Side-chain substitutions in a minibinder against a PadR-type protein

A largely helical protein surface poses a problem of complementarity: a binder must cover exposed leucines, methionines and aromatic rings while accommodating the polar and charged groups among them. Here the surface belongs to a transcription regulator PadR N-terminal domain-containing protein from Mycoplasmatota, and the binder is a three-helix protein of 77 residues. All structures and effects described come from computation, not from experiment.

Target sequence: MCYNPFGGDLMHGIIKAMLIKTLLEEHKVIGYRFKLMLKKNNIEASNGAIFYNLKKFEEQGYVKGTIEGKTKVYVLTDLGKKEFSKNLLLIPKNIEITMQELGSQMPFIDWYNHHDVIKFSQTIEKLNILLKKHVEDIK

Starting binder sequence: SLDRFAELAEEAAPKLNIKHLEIFIKQFASQIKNLKEILRNLKKMGVEEAAEEIEKIVKVFERSYNALVSEYKKKSS

Computed backbone of the complex, before any changes:
């Protein structure tokens, strides 16, 4: 990452978050249609990343793969609904944005300057509050 | 890379006074605790790729935390 140490690494969690949201809302997912939906929202995801996640959900018992016509469809199970419905599962967008803010500030801080240090500390505290809230929400 | 964040934290630690080090040590400890709870939940839910990404972030924050604690001990001894 040229300018933000957090810029690329959190995007993998977004694909999983949107898969889980789709499964909770629509009770099933077709990988091709899911990829098209991501693309309409300017998110590029490989077929490999999408189907690897769906295979892992199937191994965990959270979805069941079936064939409807010529298409493989992954259907949400009762176990998956229960586990995903606890739910706030995945890195919320506001946490991701705040981590990006933290990473973008870090290279430019004058660590001898009290004002700069306190501003950076305030961004860390913002992240701490969001992380704590997320932990409370997923319990 | 996430290693760059930890490297910047290691460069920053010697420049911080004791009071600023205390603030960051407490803040990073809190972040690590909460990230580990999130990691545990992701593993329970079977979202392994997200769990792997969070685990990398935990390790980076732990490396940063260790640099801060090491400097705190030097300045407070």
């Amino acid at each position: 990452m040229c300018y933000n140490p957090f810029g690329g690494d959190l995007m993998h969690g977004i694909i999983k978050a949107m898969l889980i949201k789709t499964l909770l809302e629509e009770h099933k997912v077709i990988g091709y249609r899911f990829k098209l939906m991501l693309k309409k929202n300017n998110i590029e995801a490989s077929n490999g990343a999408i189907f690897y996640n769906l295979k892992k959900f199937e191994e965990q018992g959270y979805v069941k793969g079936t064939i409807e016509g010529k298409t493989k469809v992954y259907v949400l199970t009762d176990l998956g609904k229960k586990e995903f419905s606890k739910n706030l599962l995945l890195i919320p967008k506001n946490i991701e944005i705040t981590m990006q803010e933290l990473g973008s500030q870090m290279p430019f801080i004058d660590w001898y300057n009290h004002h700069d240090v306190i501003k950076f500390s305030q961004t860390i505290e913002k992240l701490n509050i969001l992380l704590k809230k997320h932990v409370e929400d997923i319990k | 890379s996430l290693d760059r964040f930890a490297e910047l934290a290691e460069e920053a630690a010697p420049k911080l006074n004791i009071k600023h080090l205390e603030i960051f040590i407490k803040q990073f400890a809190s972040q690590i605790k909460n990230l580990k709870e999130i990691l545990r939940n992701l593993k329970k839910m079977g979202v392994e790729e997200a769990a792997e990404e969070i685990e990398k972030i935990v390790k980076v924050f732990e490396r940063s935390y260790n640099a801060l604690v090491s400097e705190y001990k030097k300045k407070s001894s």

Each candidate carries substitutions in the binder, made on the running best and compared with it.

1. I38T is expected to reduce affinity greatly. In helix 2, I38 rests against target H134 and V135, whereas threonine only grazes these residues and I138, and the pose shifts. A shorter side chain bearing a hydroxyl probably covers this largely nonpolar patch poorly.

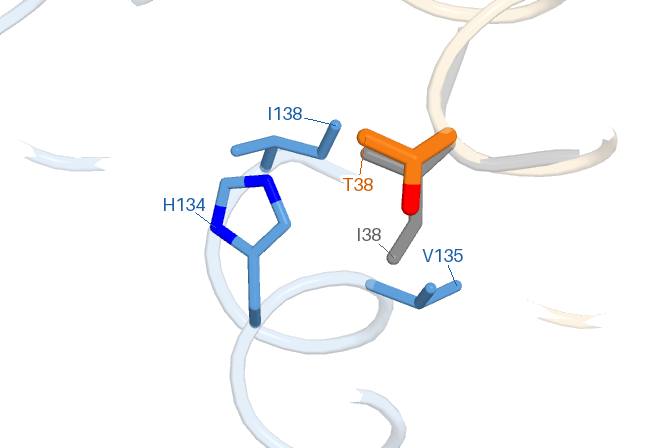
I38T near target H134, V135 and I138, with the old binder overlaid on the new pose, the old side chain gray, the new one orange and target residues blue. These views use one predicted model apiece and draw its polar contacts as dashes; only those that persist from model to model count as bonds in the text.

2. K15Y+F24P ranks lower. Binder K15, in helix 1, lies against target W111 and Y112, and binder F24, in helix 2, against W111, V117, F120, S121 and I124. The candidate adopts a different pose, with Y15 on target F108 and P24 just brushing L102 and Q105. Proline removes an aromatic ring and may distort the helix, but its effect cannot be separated from the tyrosine's.

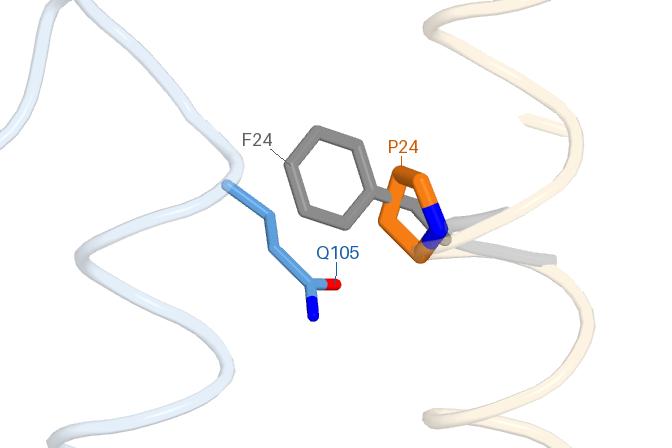
F24P and target Q105, with the old binder overlaid on the new pose.

3. A9F is expected to enhance affinity. The helix 1 alanine scarcely reaches target M106, while phenylalanine engages both M106 and F120, presumably filling vacant hydrophobic space. The pose shifts, bringing binder L2 and F5 onto target M99 and costing binder Q27 its hydrogen bonds to the S121 and E125 side chains. This candidate becomes the running best.

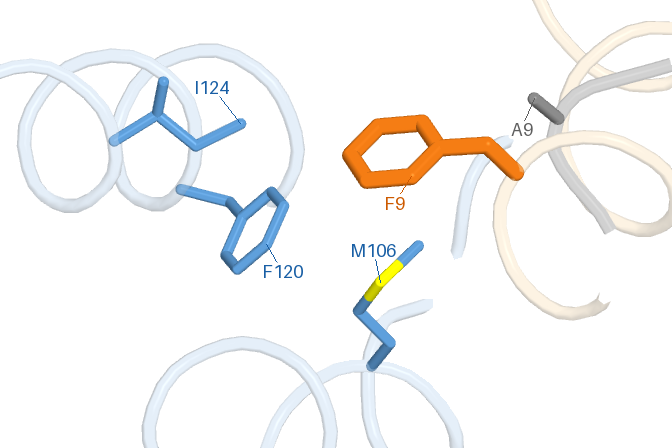
A9F with target M106, F120 and I124.

4. M45K+I57Y leaves the ranking essentially unchanged and is not kept. At the end of helix 2, M45 contacts target L24, E25, L88 and I138. Lysine gives up L88 and adds a salt bridge to E25 and a hydrogen bond to the I138 backbone, but approaches the like charge of target K21. In helix 3, Y57 retains the isoleucine's contacts with target P92, I95 and M99, loses E96 and hydrogen-bonds to the P92 backbone. Gains and losses may cancel.

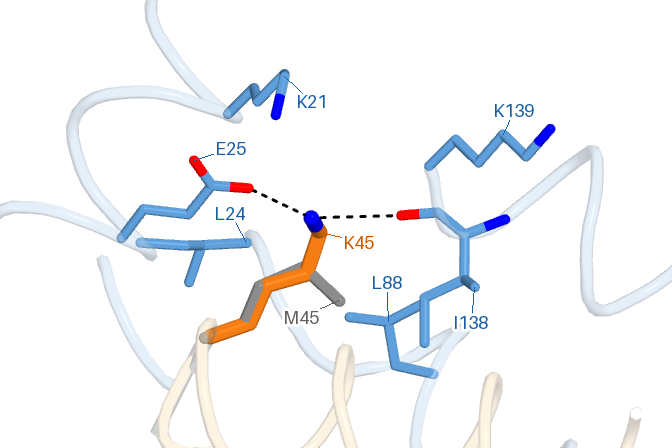
M45K among target K21, L24, E25, L88, I138 and K139.

5. I23V makes no appreciable difference to predicted affinity. This helix 2 isoleucine only skims target I118 and S121, and valine skims S121 alone, so there seems little to lose. I23 stays.

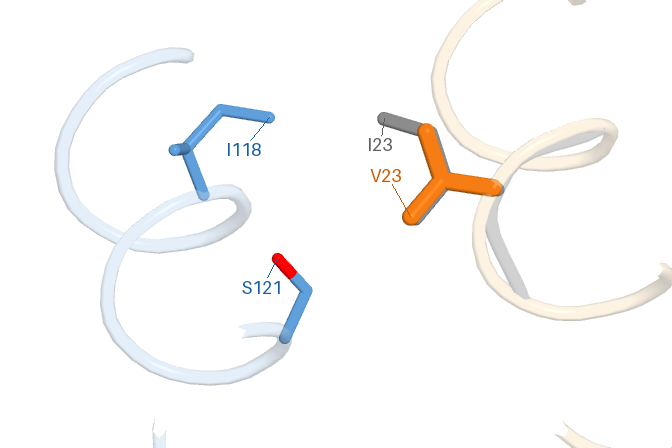
I23V beside target I118 and S121.

6. Q31M ranks level with the running best and is set aside. The helix 2 glutamine lies along target L127, N128 and L131 and hydrogen-bonds to N128. Methionine contacts I124, L127 and L131, with a hydrogen bond to N128 made through the binder backbone. Nonpolar contact may compensate for the missing amide.

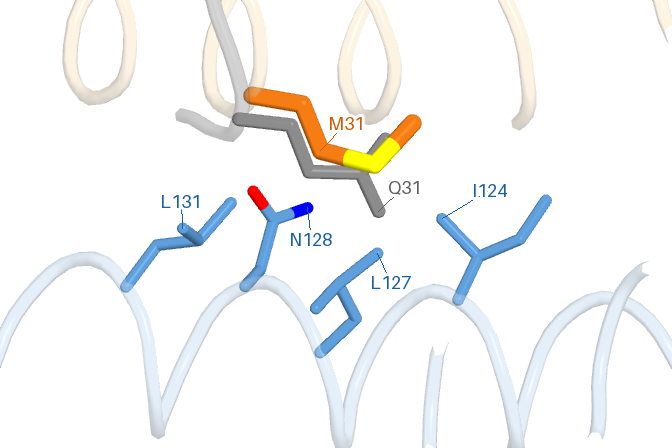
Q31M with target I124, L127, N128 and L131.

7. With I57M, predicted affinity holds about steady. Methionine meets the same target residues as isoleucine (P92, I95, E96 and M99), suggesting that this patch accepts more than one hydrophobic shape. I57 is retained.

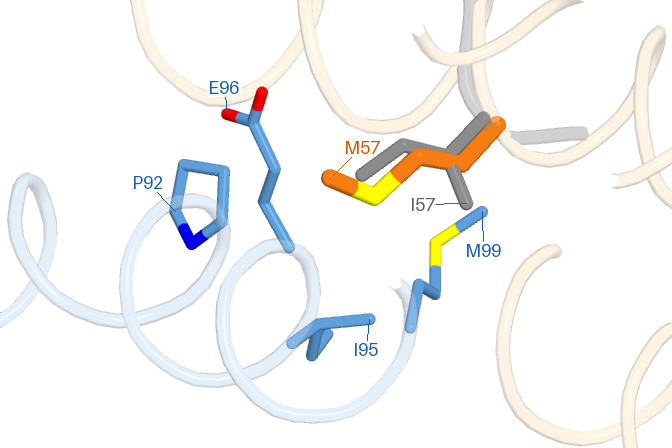
I57M against target P92, I95, E96 and M99.

8. F9S+Q31E ranks far lower. Serine loses the ring's contact with target F120 and hardly reaches M106, and the pose shifts. Glutamate remains against target L127, N128 and L131, placing a charge beside leucines. Given candidate 3, losing the ring is a likely cause, though the charge may contribute.

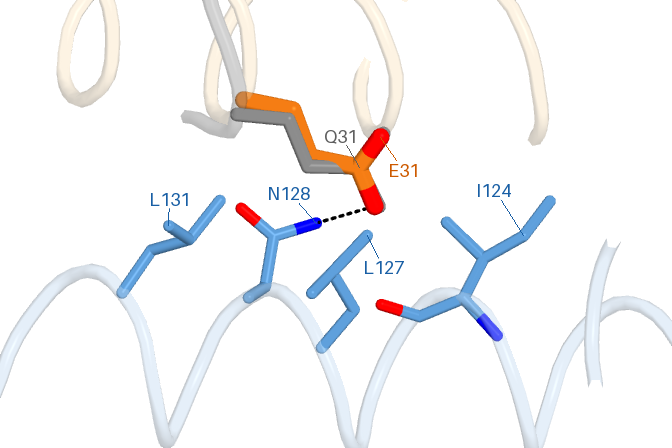
Q31E with target I124, L127, N128 and L131.

9. M45K+V47A ranks higher. Binder K45 gives up the methionine's contacts with target L24 and E25, keeps L88 and I138, and hydrogen-bonds to the I138 backbone. In the adjoining loop, valine contacts target S85, L88 and L89, but alanine only L88. The smaller residue may let the lysine settle differently than in candidate 4, away from target K21, although neither substitution is tested alone. Both enter the running best.

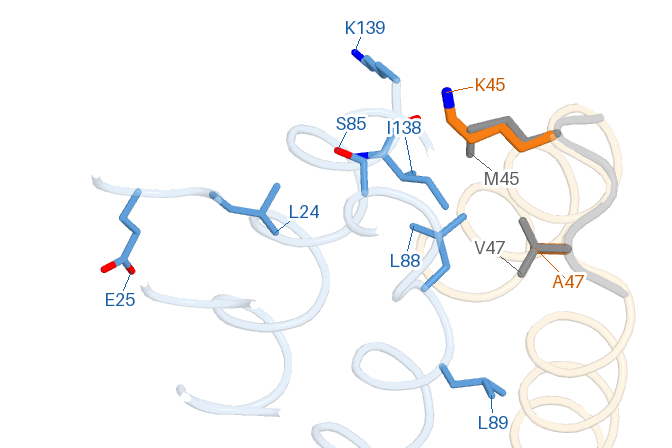
M45K+V47A amid target L24, E25, S85, L88, L89, I138 and K139.

10. A large reduction in affinity is expected for Q27F+I57M. In helix 2, Q27 hydrogen-bonds to the backbone of target S121 and leans on I124. Phenylalanine contacts S121, I124 and E125 but cannot make that bond. The pose shifts, and M57 keeps only target M99. Because I57M was neutral on an earlier running best, Q27F is the likelier cause.

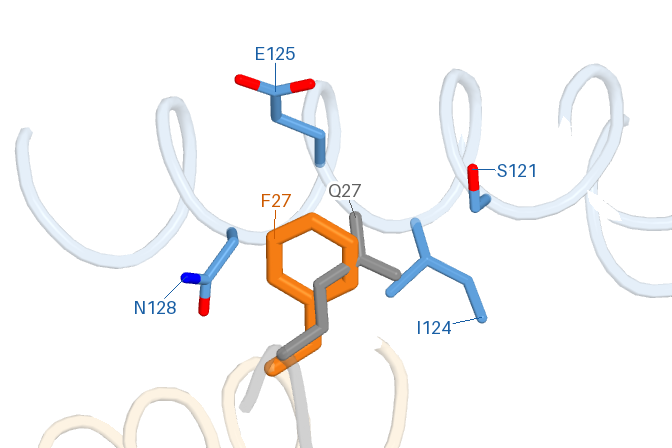
Q27F with target S121, I124, E125 and N128.

11. E49I ranks lower. Both side chains are marginal at this helix 3 position, glutamate brushing target L89 and isoleucine target K16 and N87, while binder I57 loses contact with target E96. These changes offer no clear explanation, though an exposed hydrophobic group may be unfavorable.

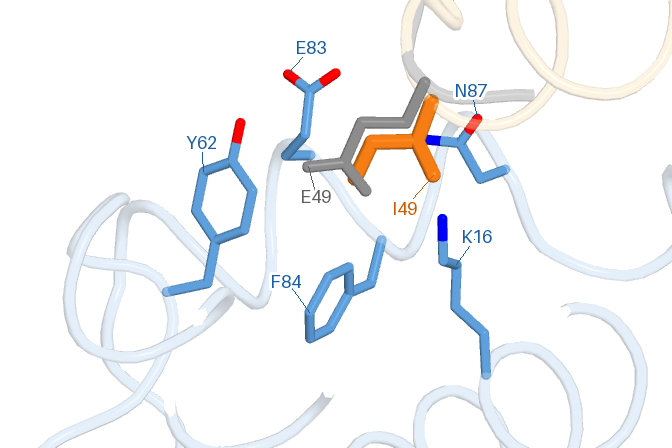
E49I near target K16, Y62, E83, F84 and N87, with the old binder overlaid on the new pose.

12. L16T+I23V falls far down the ranking. Binder L16, in the loop after helix 1, normally covers target W111 and V117, but this candidate cannot be placed reliably on the target, so its contacts are unknown. Since I23V was tolerated earlier, loss of the leucine's hydrophobic surface is the more plausible cause.

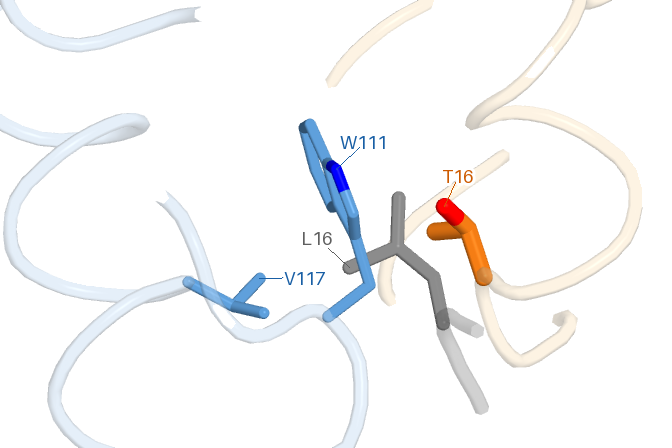
L16T with target W111 and V117.

13. A29S+A47V is expected to reduce affinity. Neither alanine nor serine at position 29, in helix 2, makes lasting contact with the target. Valine regains target S85 and L89, but binder L42 loses target L88, and binder K45 again approaches target K21. This fits a preference for alanine at 47 alongside K45, although serine could also weaken the helix.

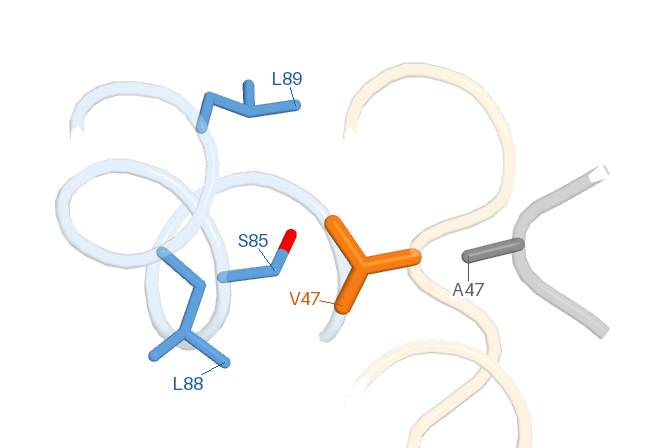
A47V beside target S85, L88 and L89.

14. For L16N+I38T, predicted affinity drops sharply. Polar groups replace the aliphatic side chains facing target W111 and V117 (position 16) and H134 and V135 (position 38), and no dependable binding arrangement emerges. I38T was already very costly alone, so the asparagine's share is uncertain.

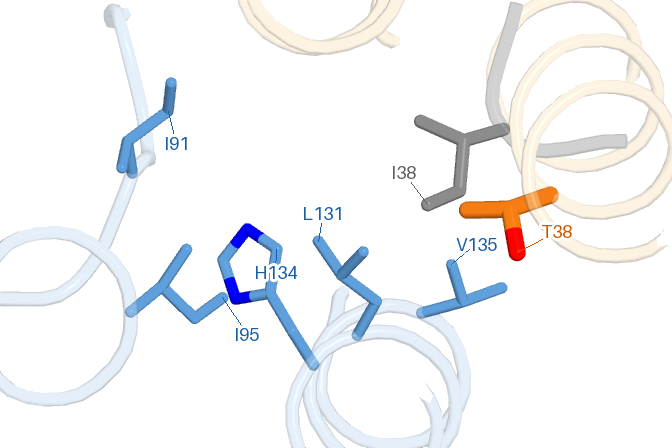
I38T with target I91, I95, L131, H134 and V135.

15. L8F ranks about the same and is not adopted. In helix 1, leucine and phenylalanine both lie across target G103, M106 and P107, so the larger ring apparently finds little more to cover.

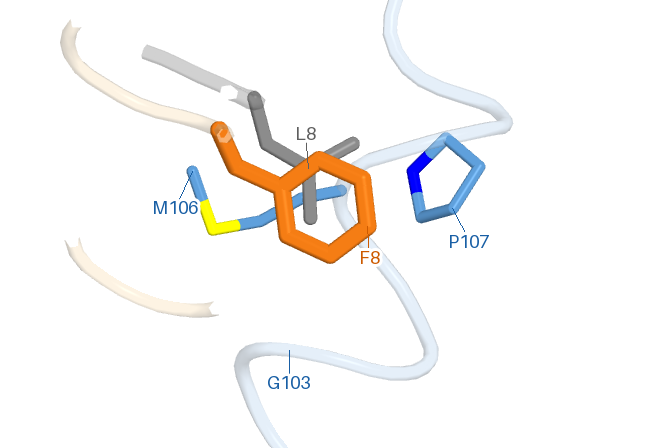
L8F over target G103, M106 and P107.

16. V60L is expected to reduce affinity. The helix 3 valine makes glancing contact with target M99, and leucine has no persistent partner on the target. So small a change in contact hardly accounts for the result.

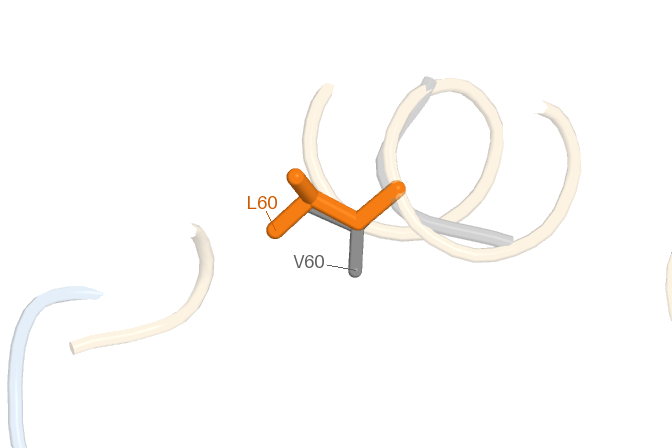
V60L, with the old binder overlaid on the new pose and no target residue near enough to draw.

17. Q31Y+N34M brings no clear change in rank and is not carried forward. Tyrosine preserves the glutamine's contacts with target L127, N128 and L131, reaches I124, and hydrogen-bonds to E125 and the I124 backbone. A turn along helix 2, methionine extends the asparagine's contact with target V135 to N128, L131 and K132. Binder Q27 loses target I124, which may offset some of this broader coverage.

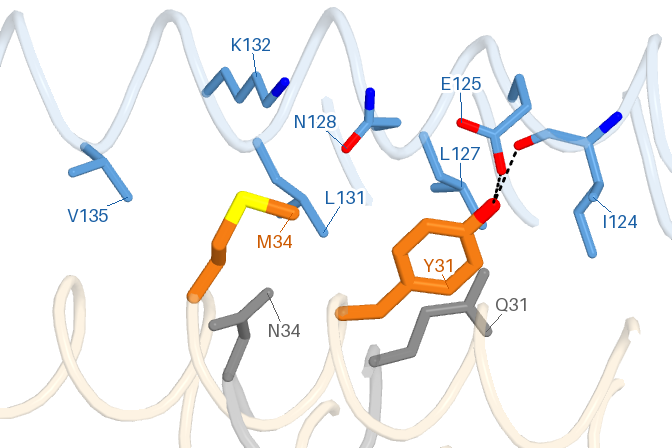
Q31Y+N34M along target I124, E125, L127, N128, L131, K132 and V135.

The best design overall is candidate 9, which differs from the start by A9F+M45K+V47A. It ranks far higher than the starting binder, and its interface is predicted with confidence.

Final binder sequence: SLDRFAELFEEAAPKLNIKHLEIFIKQFASQIKNLKEILRNLKKKGAEEAAEEIEKIVKVFERSYNALVSEYKKKSS

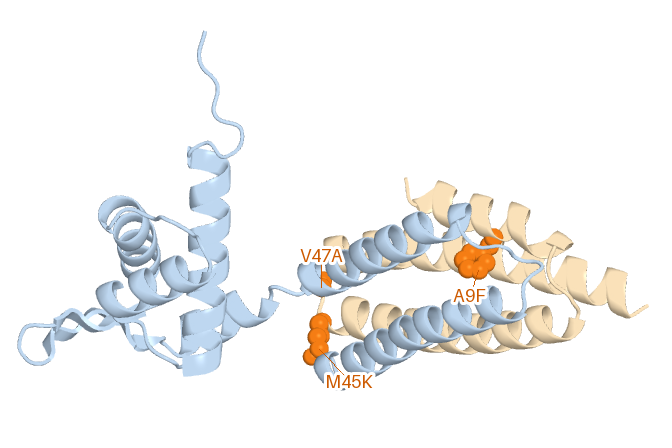
The final complex, with the target pale blue, the binder pale orange and side chains that differ from the start as orange spheres.

The predictions favor a binder that covers this target's hydrophobic patches and keeps selected hydrogen bonds. The clearest preferences are an aromatic ring at binder position 9, against target M106 and F120, and isoleucine at 38, against H134 and V135. Paired substitutions suggest, less directly, keeping binder L16 and F24 over target W111 and V117, and binder Q27 for its bond to the target S121 backbone. Near target L88 and I138, the favored combination is lysine at 45 with alanine at 47.

Binder positions 8 and 57 accept other bulky hydrophobic residues, 31 accepts methionine, and 23 accepts valine, all without predicted gain. The results argue against small or polar residues at 9, 16 and 38, proline at 24 and phenylalanine at 27, though several of these appear only in pairs. Extra hydrophobic bulk at the margins, as in E49I and V60L, is also disfavored.